Scientist: The target is a DUF1828 domain-containing protein from Pseudomonadota: MMTNRTQVDLDDLIAAHEWVSCDGPFETAAYISRADGKIYWEGEGIEEELPADIEDGTLYIMVPHRREFDLGARLAIRFAADQLSGADYDQVRAIFGRRGAFARFEDLLDRRGRLQLWYDHQNQALIEALREWCEESGLELSQKRREP

The starting minibinder is: NRLERFILFLEYLLEKFKKKIIRKLKEAKSEKDAREILEEEIALTMFFVSYFVDNFIEEEEKRRNQ

A model of the two together, with the target as the first chain:
Amino acid sequence: MMTNRTQVDLDDLIAAHEWVSCDGPFETAAYISRADGKIYWEGEGIEEELPADIEDGTLYIMVPHRREFDLGARLAIRFAADQLSGADYDQVRAIFGRRGAFARFEDLLDRRGRLQLWYDHQNQALIEALREWCEESGLELSQKRREP
Amino acid sequence: NRLERFILFLEYLLEKFKKKIIRKLKEAKSEKDAREILEEEIALTMFFVSYFVDNFIEEEEKRRNQ
């Protein structure tokens, strides 16, 4: 049994993923060292010293942008199938047949007392997507306990 | 939850800015130079924090009101 895959800290990756996923007025990127799992940030305002070989894909892998995960309409429809009545599910299917569906979907969930459950589900889906991405990339996603 | 992830992101961001500011202050050539560095870096830090807080709030309001 091999247990020597490089470990990447969950909190490190979540923060870097948020940084990379910024669609603001500046370019952002982040890189994971395949050797030790450290994550380096790149972008305006960030002046970290990057390893000289940061562009070598055999040594570093870029943290993915949120657009690389399909956590939108498909996730919402699956959530609705699992959590709502048949009538409400039919309404969700109709909602996602048109543009601007997400706000109406969340409005429906709010009226059903399911909005927080949906937000929790989205969070869990993101963590699972990051874990799967790590595994596909030869990394192991882990969480180190932080004590005050 | 989405708020907890946002707070975590801000913690990492502020740590990056803190390290940069401390490094630049250690490299300052005079107290006047250090003051100019600090004024610039504080303004930049506030710009980024304000941007991300505003973006987080706007996204939440948009979802809630539509």

Where do they meet?

Colleague: The binder's two helices cover the target's Trp19 and Trp41, the loop around Phe26, and an acidic stretch from Glu44 to Glu48, and also reach Glu106. The structures and outcomes are all computed, with nothing measured in a lab.

Scientist: Each trial alters the best design so far. Would the binder substitutions Leu8 to Tyr, Glu11 to Asp and Phe48 to His be a step backward?

Colleague: Yes, predicted binding worsens sharply. Tyr8 trades the target's Ile14 for Ala15, while His48 gains a backbone hydrogen bond but leaves the target's Gly45. The binder's Tyr12 also loses a hydrogen bond.

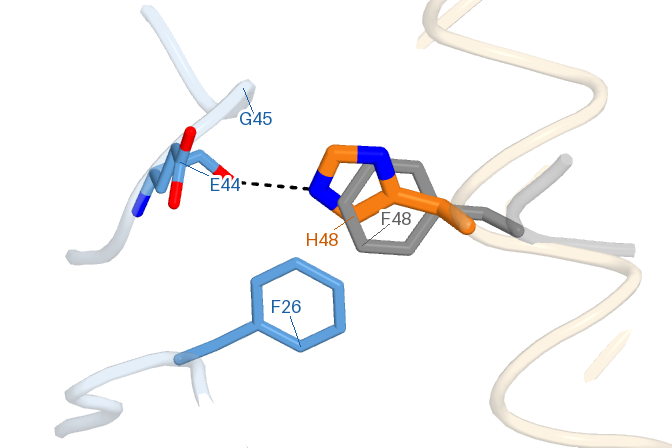
Phe48 to His near the target's Phe26, Glu44 and Gly45, with the old side chain gray, the new orange and the target blue. The close-ups each come from a single predicted structure, whose polar contacts are dashed; some don't hold up in repeat predictions, and the text doesn't count them.

Scientist: Is binding diminished with Arg5 to Glu, Leu8 to Met and Glu60 to Lys?

Colleague: Yes, it is predicted to fall. Met8 keeps leucine's partners and position 60 stays off the interface. Glu5 stops packing against the target's Ile14 and Leu126, and its charge may suit this acidic surface poorly.

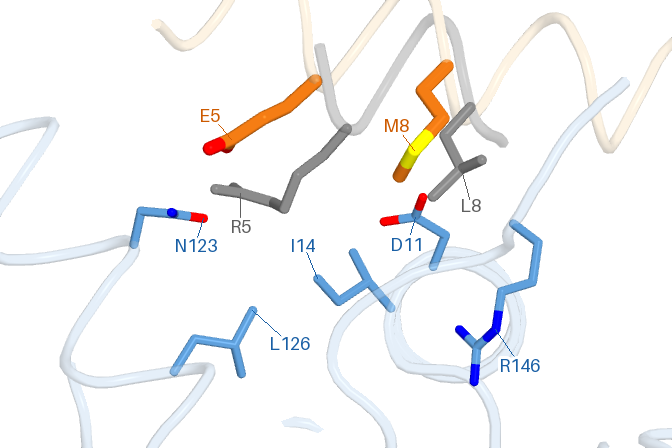
Leu8 to Met and Arg5 to Glu near the target's Asp11, Ile14, Asn123 and Leu126.

Scientist: Is the interaction likely to be reinforced by Leu8 to Lys, Lys16 to His and Arg63 to Trp?

Colleague: No, likely much undermined. Lys8 pairs with the target's Asp11, but positions 16 and 63 give up salt bridges to its Glu48 and Glu106, and the binder shifts.

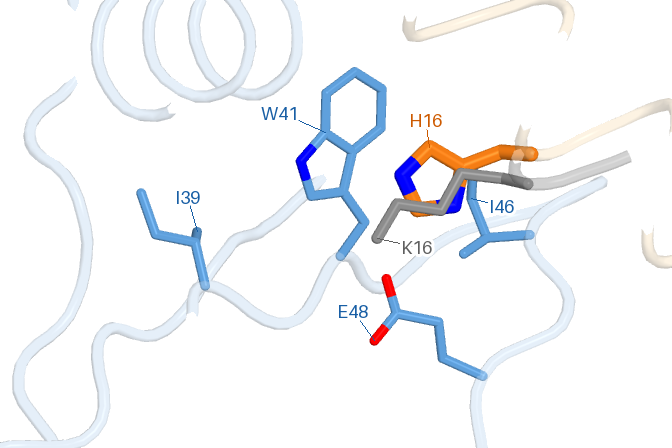
Lys16 to His beside the target's Trp41, Ile46 and Glu48.

Scientist: Are Lys16 to Leu, Tyr51 to Phe and Phe52 to Leu neutral together?

Colleague: No, they look highly detrimental in the prediction. The binder cannot be placed reliably, so its new contacts are unknown. Gone are the charge that paired with the target's Glu48, the hydroxyl near its Gly24 and a ring against its Trp19.

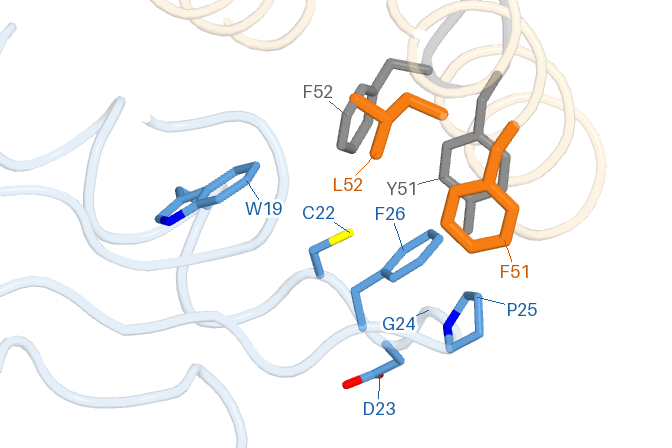
Tyr51 to Phe and Phe52 to Leu near the target's Trp19, Gly24 and Phe26.

Scientist: Would Glu11 to Asp, Phe17 to Gln and Arg63 to Ile set the binder back?

Colleague: Yes, modelled binding weakens. Ile63 cannot replace the salt bridge to the target's Glu106, and Gln17 only grazes its Gly45, where phenylalanine rested.

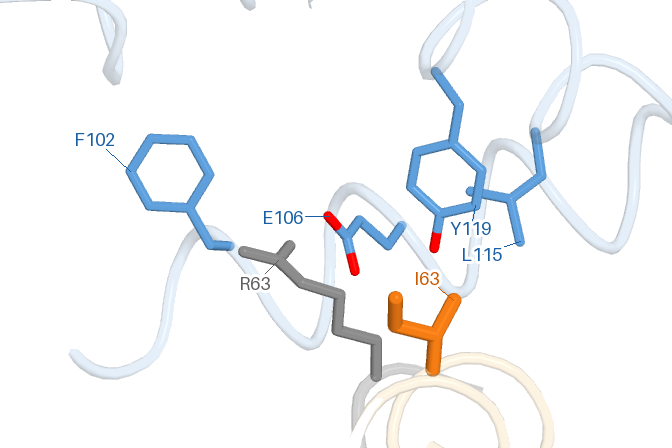
Arg63 to Ile near the target's Phe102 and Glu106.

Scientist: Does binding diminish with Leu8 to Met, Leu44 to Glu and Tyr51 to Leu?

Colleague: Yes, in the prediction it does. Met8 again keeps its partners, but Leu51 loses tyrosine's hydrogen bond and packing along the target's Gly24 to Phe26. The binder's new Glu44 finds no partner.

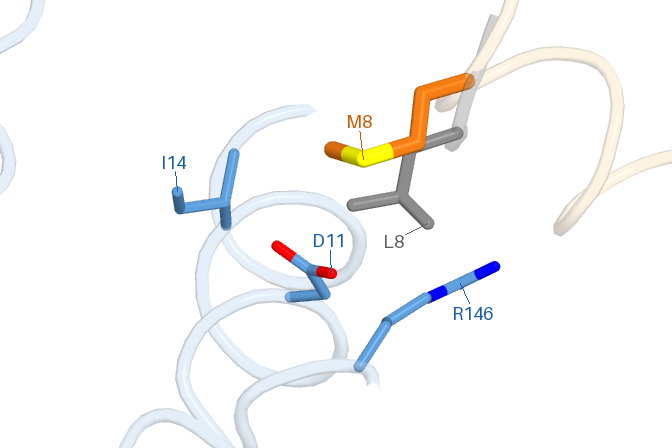
Leu8 to Met beside the target's Asp11 and Ile14.

Scientist: Might Phe9 to Tyr, Leu44 to Glu and Tyr51 to His reinforce the interaction?

Colleague: No, they probably undermine it. Tyr9 still lies against the target's Trp19 and Trp41. The shorter His51 touches its Pro25 and Phe26 but misses the hydrogen bond to Gly24, which may contribute.

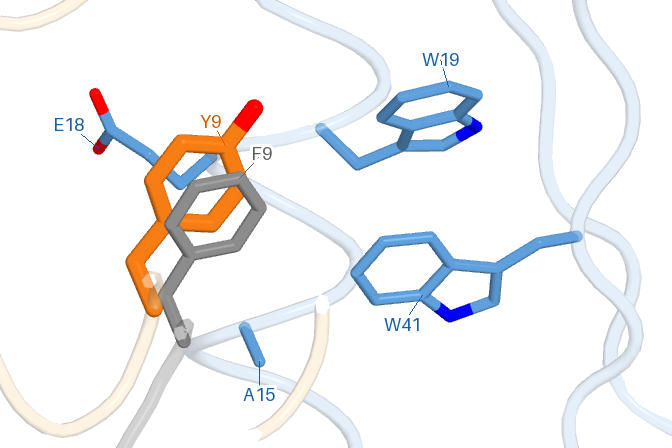
Phe9 to Tyr against the target's Glu18, Trp19 and Trp41.

Scientist: Is the trial of Asn1 to Ser, Arg5 to Asn and Arg63 to Tyr neutral?

Colleague: No, it is predicted to be beneficial, and all three carry forward. Tyr63 replaces a salt bridge with packing against the target's Phe102 and hydrogen bonds to its Glu106, Trp118 and Gln122, so a ring with a polar tip seems to suit this spot. The binder's Arg2 now pairs with Glu106, and Asn5 keeps the hydrogen bond to the target's Asn123.

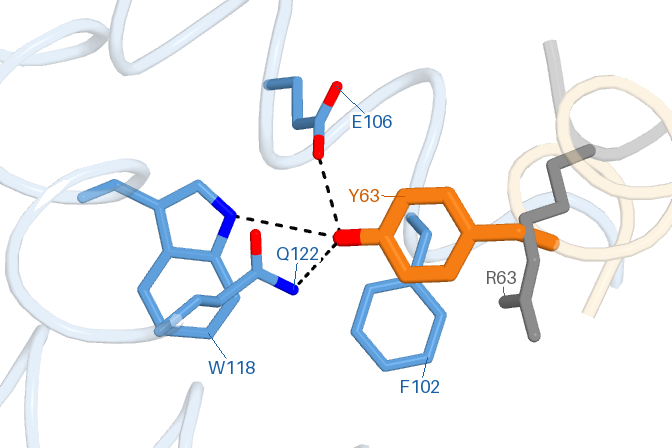
Arg63 to Tyr among the target's Phe102, Glu106, Trp118 and Gln122, with the old binder laid onto the new pose.

Scientist: Would Lys24 to Arg, Asn55 to Ile and Glu59 to Gln be a step backward?

Colleague: No, a predicted step forward, and they are kept. Glu59 sat near the target's like-charged Asp23, whereas neutral Gln59 hydrogen-bonds to its Ser21 backbone and Arg66. That may outweigh position 24 losing its salt bridge to the target's Glu47. Ile55 just brushes the target's Gly24.

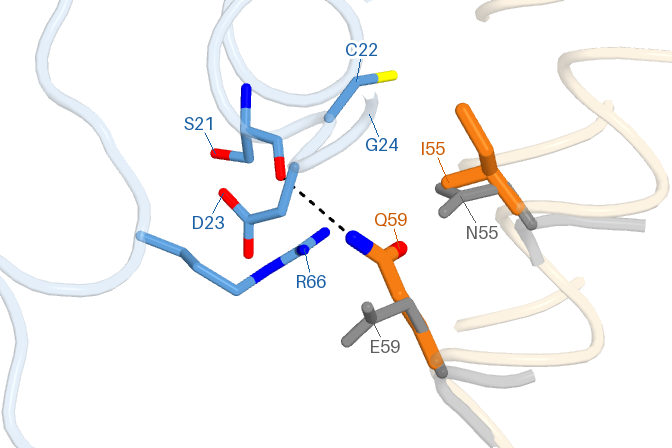
Glu59 to Gln and Asn55 to Ile near the target's Ser21, Asp23, Gly24 and Arg66.

Scientist: Is binding diminished with Phe6 to Val, Phe48 to Ile and Gln59 to Thr?

Colleague: Yes, computed binding drops steeply. Thr59 loses glutamine's hydrogen bonds, perhaps for lack of reach, and Ile48 no longer covers the target's Gly45.

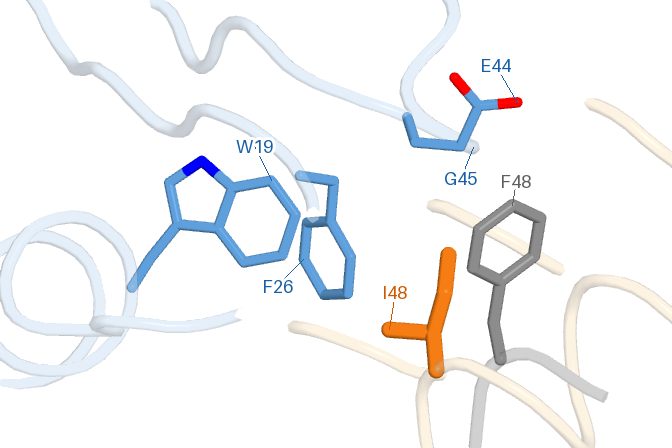
Phe48 to Ile near the target's Phe26, Glu44 and Gly45.

Scientist: Are Ile55 to Asn, Gln59 to Glu and Tyr63 to Arg likely to reinforce the interaction?

Colleague: No, it is likely far weaker. These restore the starting residues, and the hydrogen bonds from positions 59 and 63 vanish. The binder's Arg2 also lets go of the target's Glu106 and Gln122.

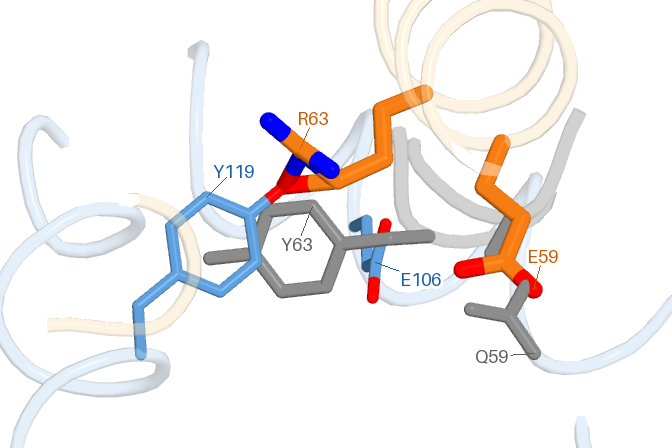
Tyr63 to Arg and Gln59 to Glu with the target's Glu106 and Tyr119, the old binder laid onto the new pose.

Scientist: Do Ser1 to Gly, Phe48 to Leu and Phe52 to His amount to a neutral change?

Colleague: No, the prediction improves, making this the best design so far. His52 keeps the packing against the target's Trp19 and Cys22, while Leu48 retains only its Glu44. The binder's Phe17 regains the target's Gly45, but the contacts don't really explain the gain.

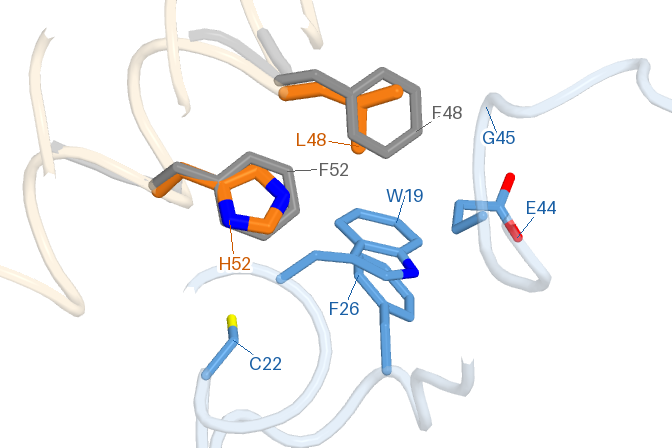
Phe48 to Leu and Phe52 to His near the target's Trp19, Cys22, Phe26 and Glu44.

Scientist: Would Tyr12 to Phe, Leu13 to Gln and Tyr51 to His move the binder backward?

Colleague: Yes, a long way in the prediction. Both rings still pack, but without their hydroxyls the hydrogen bonds to the target's Asp12 and Phe26 backbone disappear. Polar Gln13 also draws away from its Trp19.

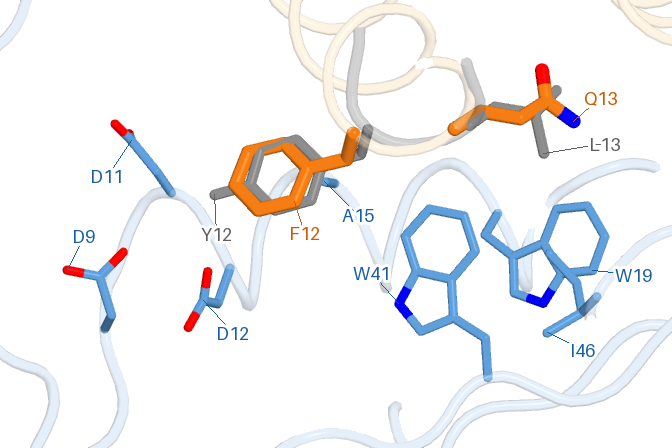
Tyr12 to Phe and Leu13 to Gln near the target's Asp12, Trp19 and Trp41.

Scientist: Does binding suffer with Lys20 to Asn, Leu48 to Gln and Arg64 to Gln?

Colleague: Yes, predicted binding suffers badly, and no trustworthy arrangement emerges. The original residues packed against the target's Glu47, Glu44 and Ala103, respectively, and Arg64 formed a salt bridge with its Glu106 that glutamine cannot make.

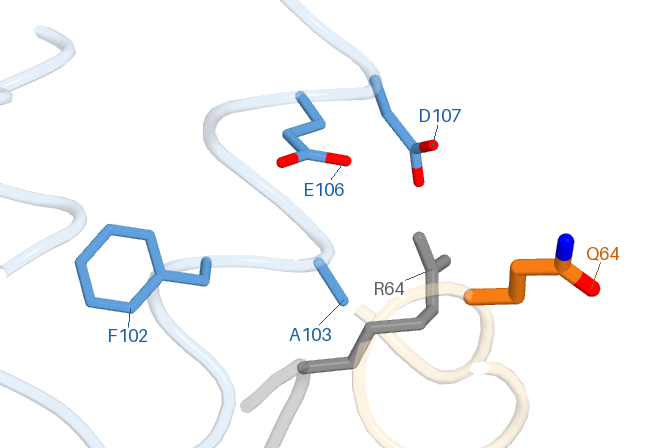
Arg64 to Gln near the target's Ala103 and Glu106, with the variant laid onto the earlier design's pose.

Scientist: Should Phe6 to Lys, Arg64 to Phe and Asn65 to Gln reinforce the interaction?

Colleague: No, they are expected to undermine it severely. Phe64 finds a hydrophobic patch around the target's Phe96 and Phe102 but abandons its Ala103 and Glu106. Gln65 swaps backbone partners, and Lys6 pairs with the target's Glu18 while approaching its like-charged Arg66.

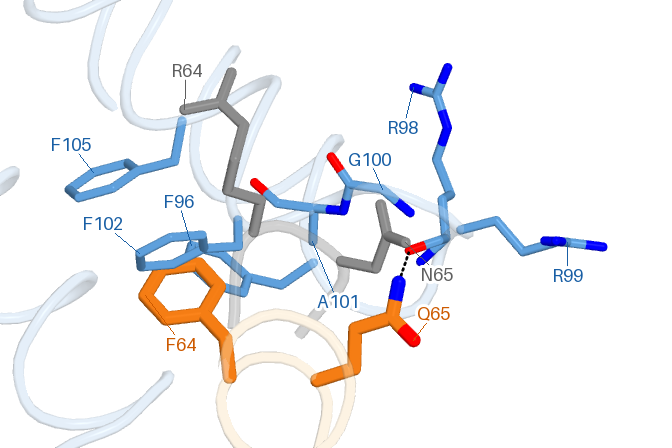
Arg64 to Phe and Asn65 to Gln near the target's Phe96, Arg98 and Phe102, with the old binder laid onto the new pose.

Scientist: Are Arg2 to Gly, Leu8 to Glu and Tyr51 to Gln neutral for binding?

Colleague: No, the predicted loss is large. Gly2 has no side chain for the target's Glu106 and Gln122. Glu8 leaves its Ile14 and Asp11, possibly repelled by the latter, and Gln51 keeps only packing against its Phe26.

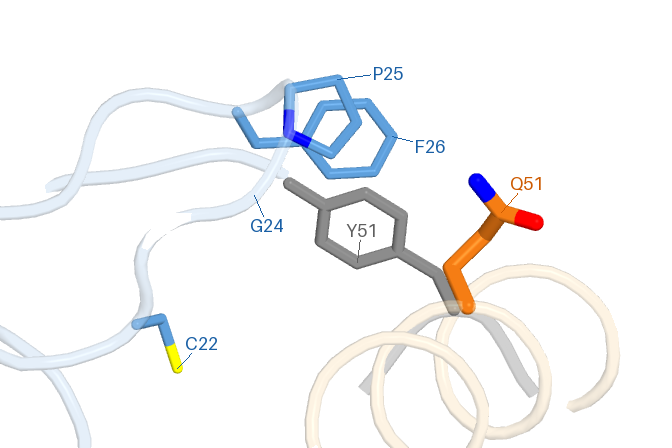
Tyr51 to Gln beside the target's Pro25 and Phe26.

Scientist: Would Phe6 to Asn, Lys16 to Arg and Lys20 to Ser be a setback?

Colleague: Yes, a major one as modelled, which the contacts hardly explain. Arg16 keeps the salt bridge to the target's Glu48, and both it and Ser20 add hydrogen bonds to the target's backbone, though some packing against its Glu47 goes.

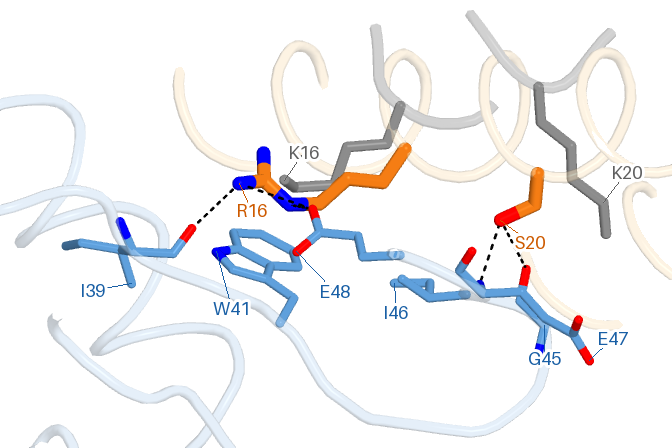
Lys16 to Arg and Lys20 to Ser near the target's Ile39, Gly45, Glu47 and Glu48.

Scientist: Is binding diminished with Arg2 to Lys, Gln59 to Asn and Arg64 to Met?

Colleague: Yes, greatly, by prediction. Asn59 still reaches the target's Ser21, but Lys2 misses its Gln122, and Met64 leaves its Glu106 for the hydrophobic patch. The binder's Tyr63 loses its hold on the target's Phe102 and Glu106 too.

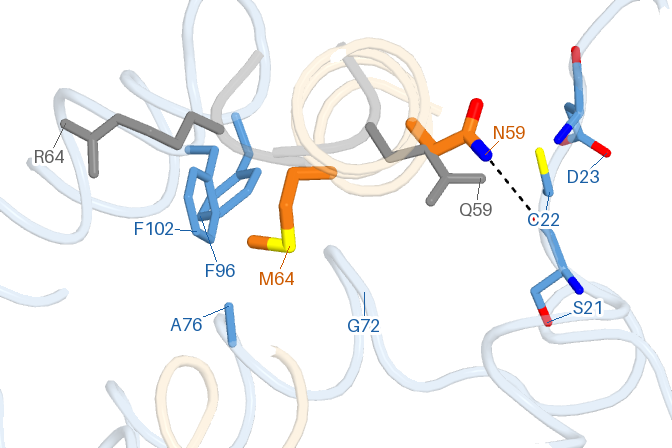
Arg64 to Met and Gln59 to Asn near the target's Ser21, Phe96 and Phe102, with the old binder laid onto the new pose.

Scientist: Which design comes out best overall?

Colleague: The one carrying Gly1, Asn5, Arg24, Leu48, His52, Ile55, Gln59 and Tyr63. Its interface is confidently modelled, and it is predicted to bind far better than the start: GRLENFILFLEYLLEKFKKKIIRRLKEAKSEKDAREILEEEIALTMFLVSYHVDIFIEQEEKYRNQ

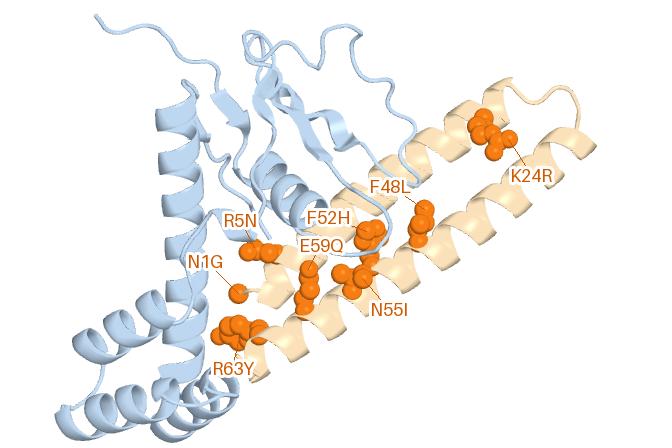
The final complex, with the target pale blue, the binder pale orange and side chains that differ from the start as orange spheres.

Scientist: So what does this target want from a binder?

Colleague: Substitutions came in groups, so each position's role is an inference. On the first helix, the predictions favor hydrophobic Leu8, Phe9 and Leu13 against the target's Ile14, Trp19 and Trp41, with Tyr12 hydrogen-bonding to its Asp12. They favor positive Arg2, Lys16 and Arg23 facing its Glu106, Glu48 and Glu47.

On the second helix, they favor tyrosines at 51 and 63 that both pack and hydrogen-bond, neutral Gln59 by the target's Ser21, and Arg64 at its Glu106. Positions 48 and 52 can do without phenylalanine, taking leucine and histidine. They disfavor adding acidic residues near the target's carboxylates, losing the tyrosine hydroxyls, and trading Arg64 for hydrophobic packing.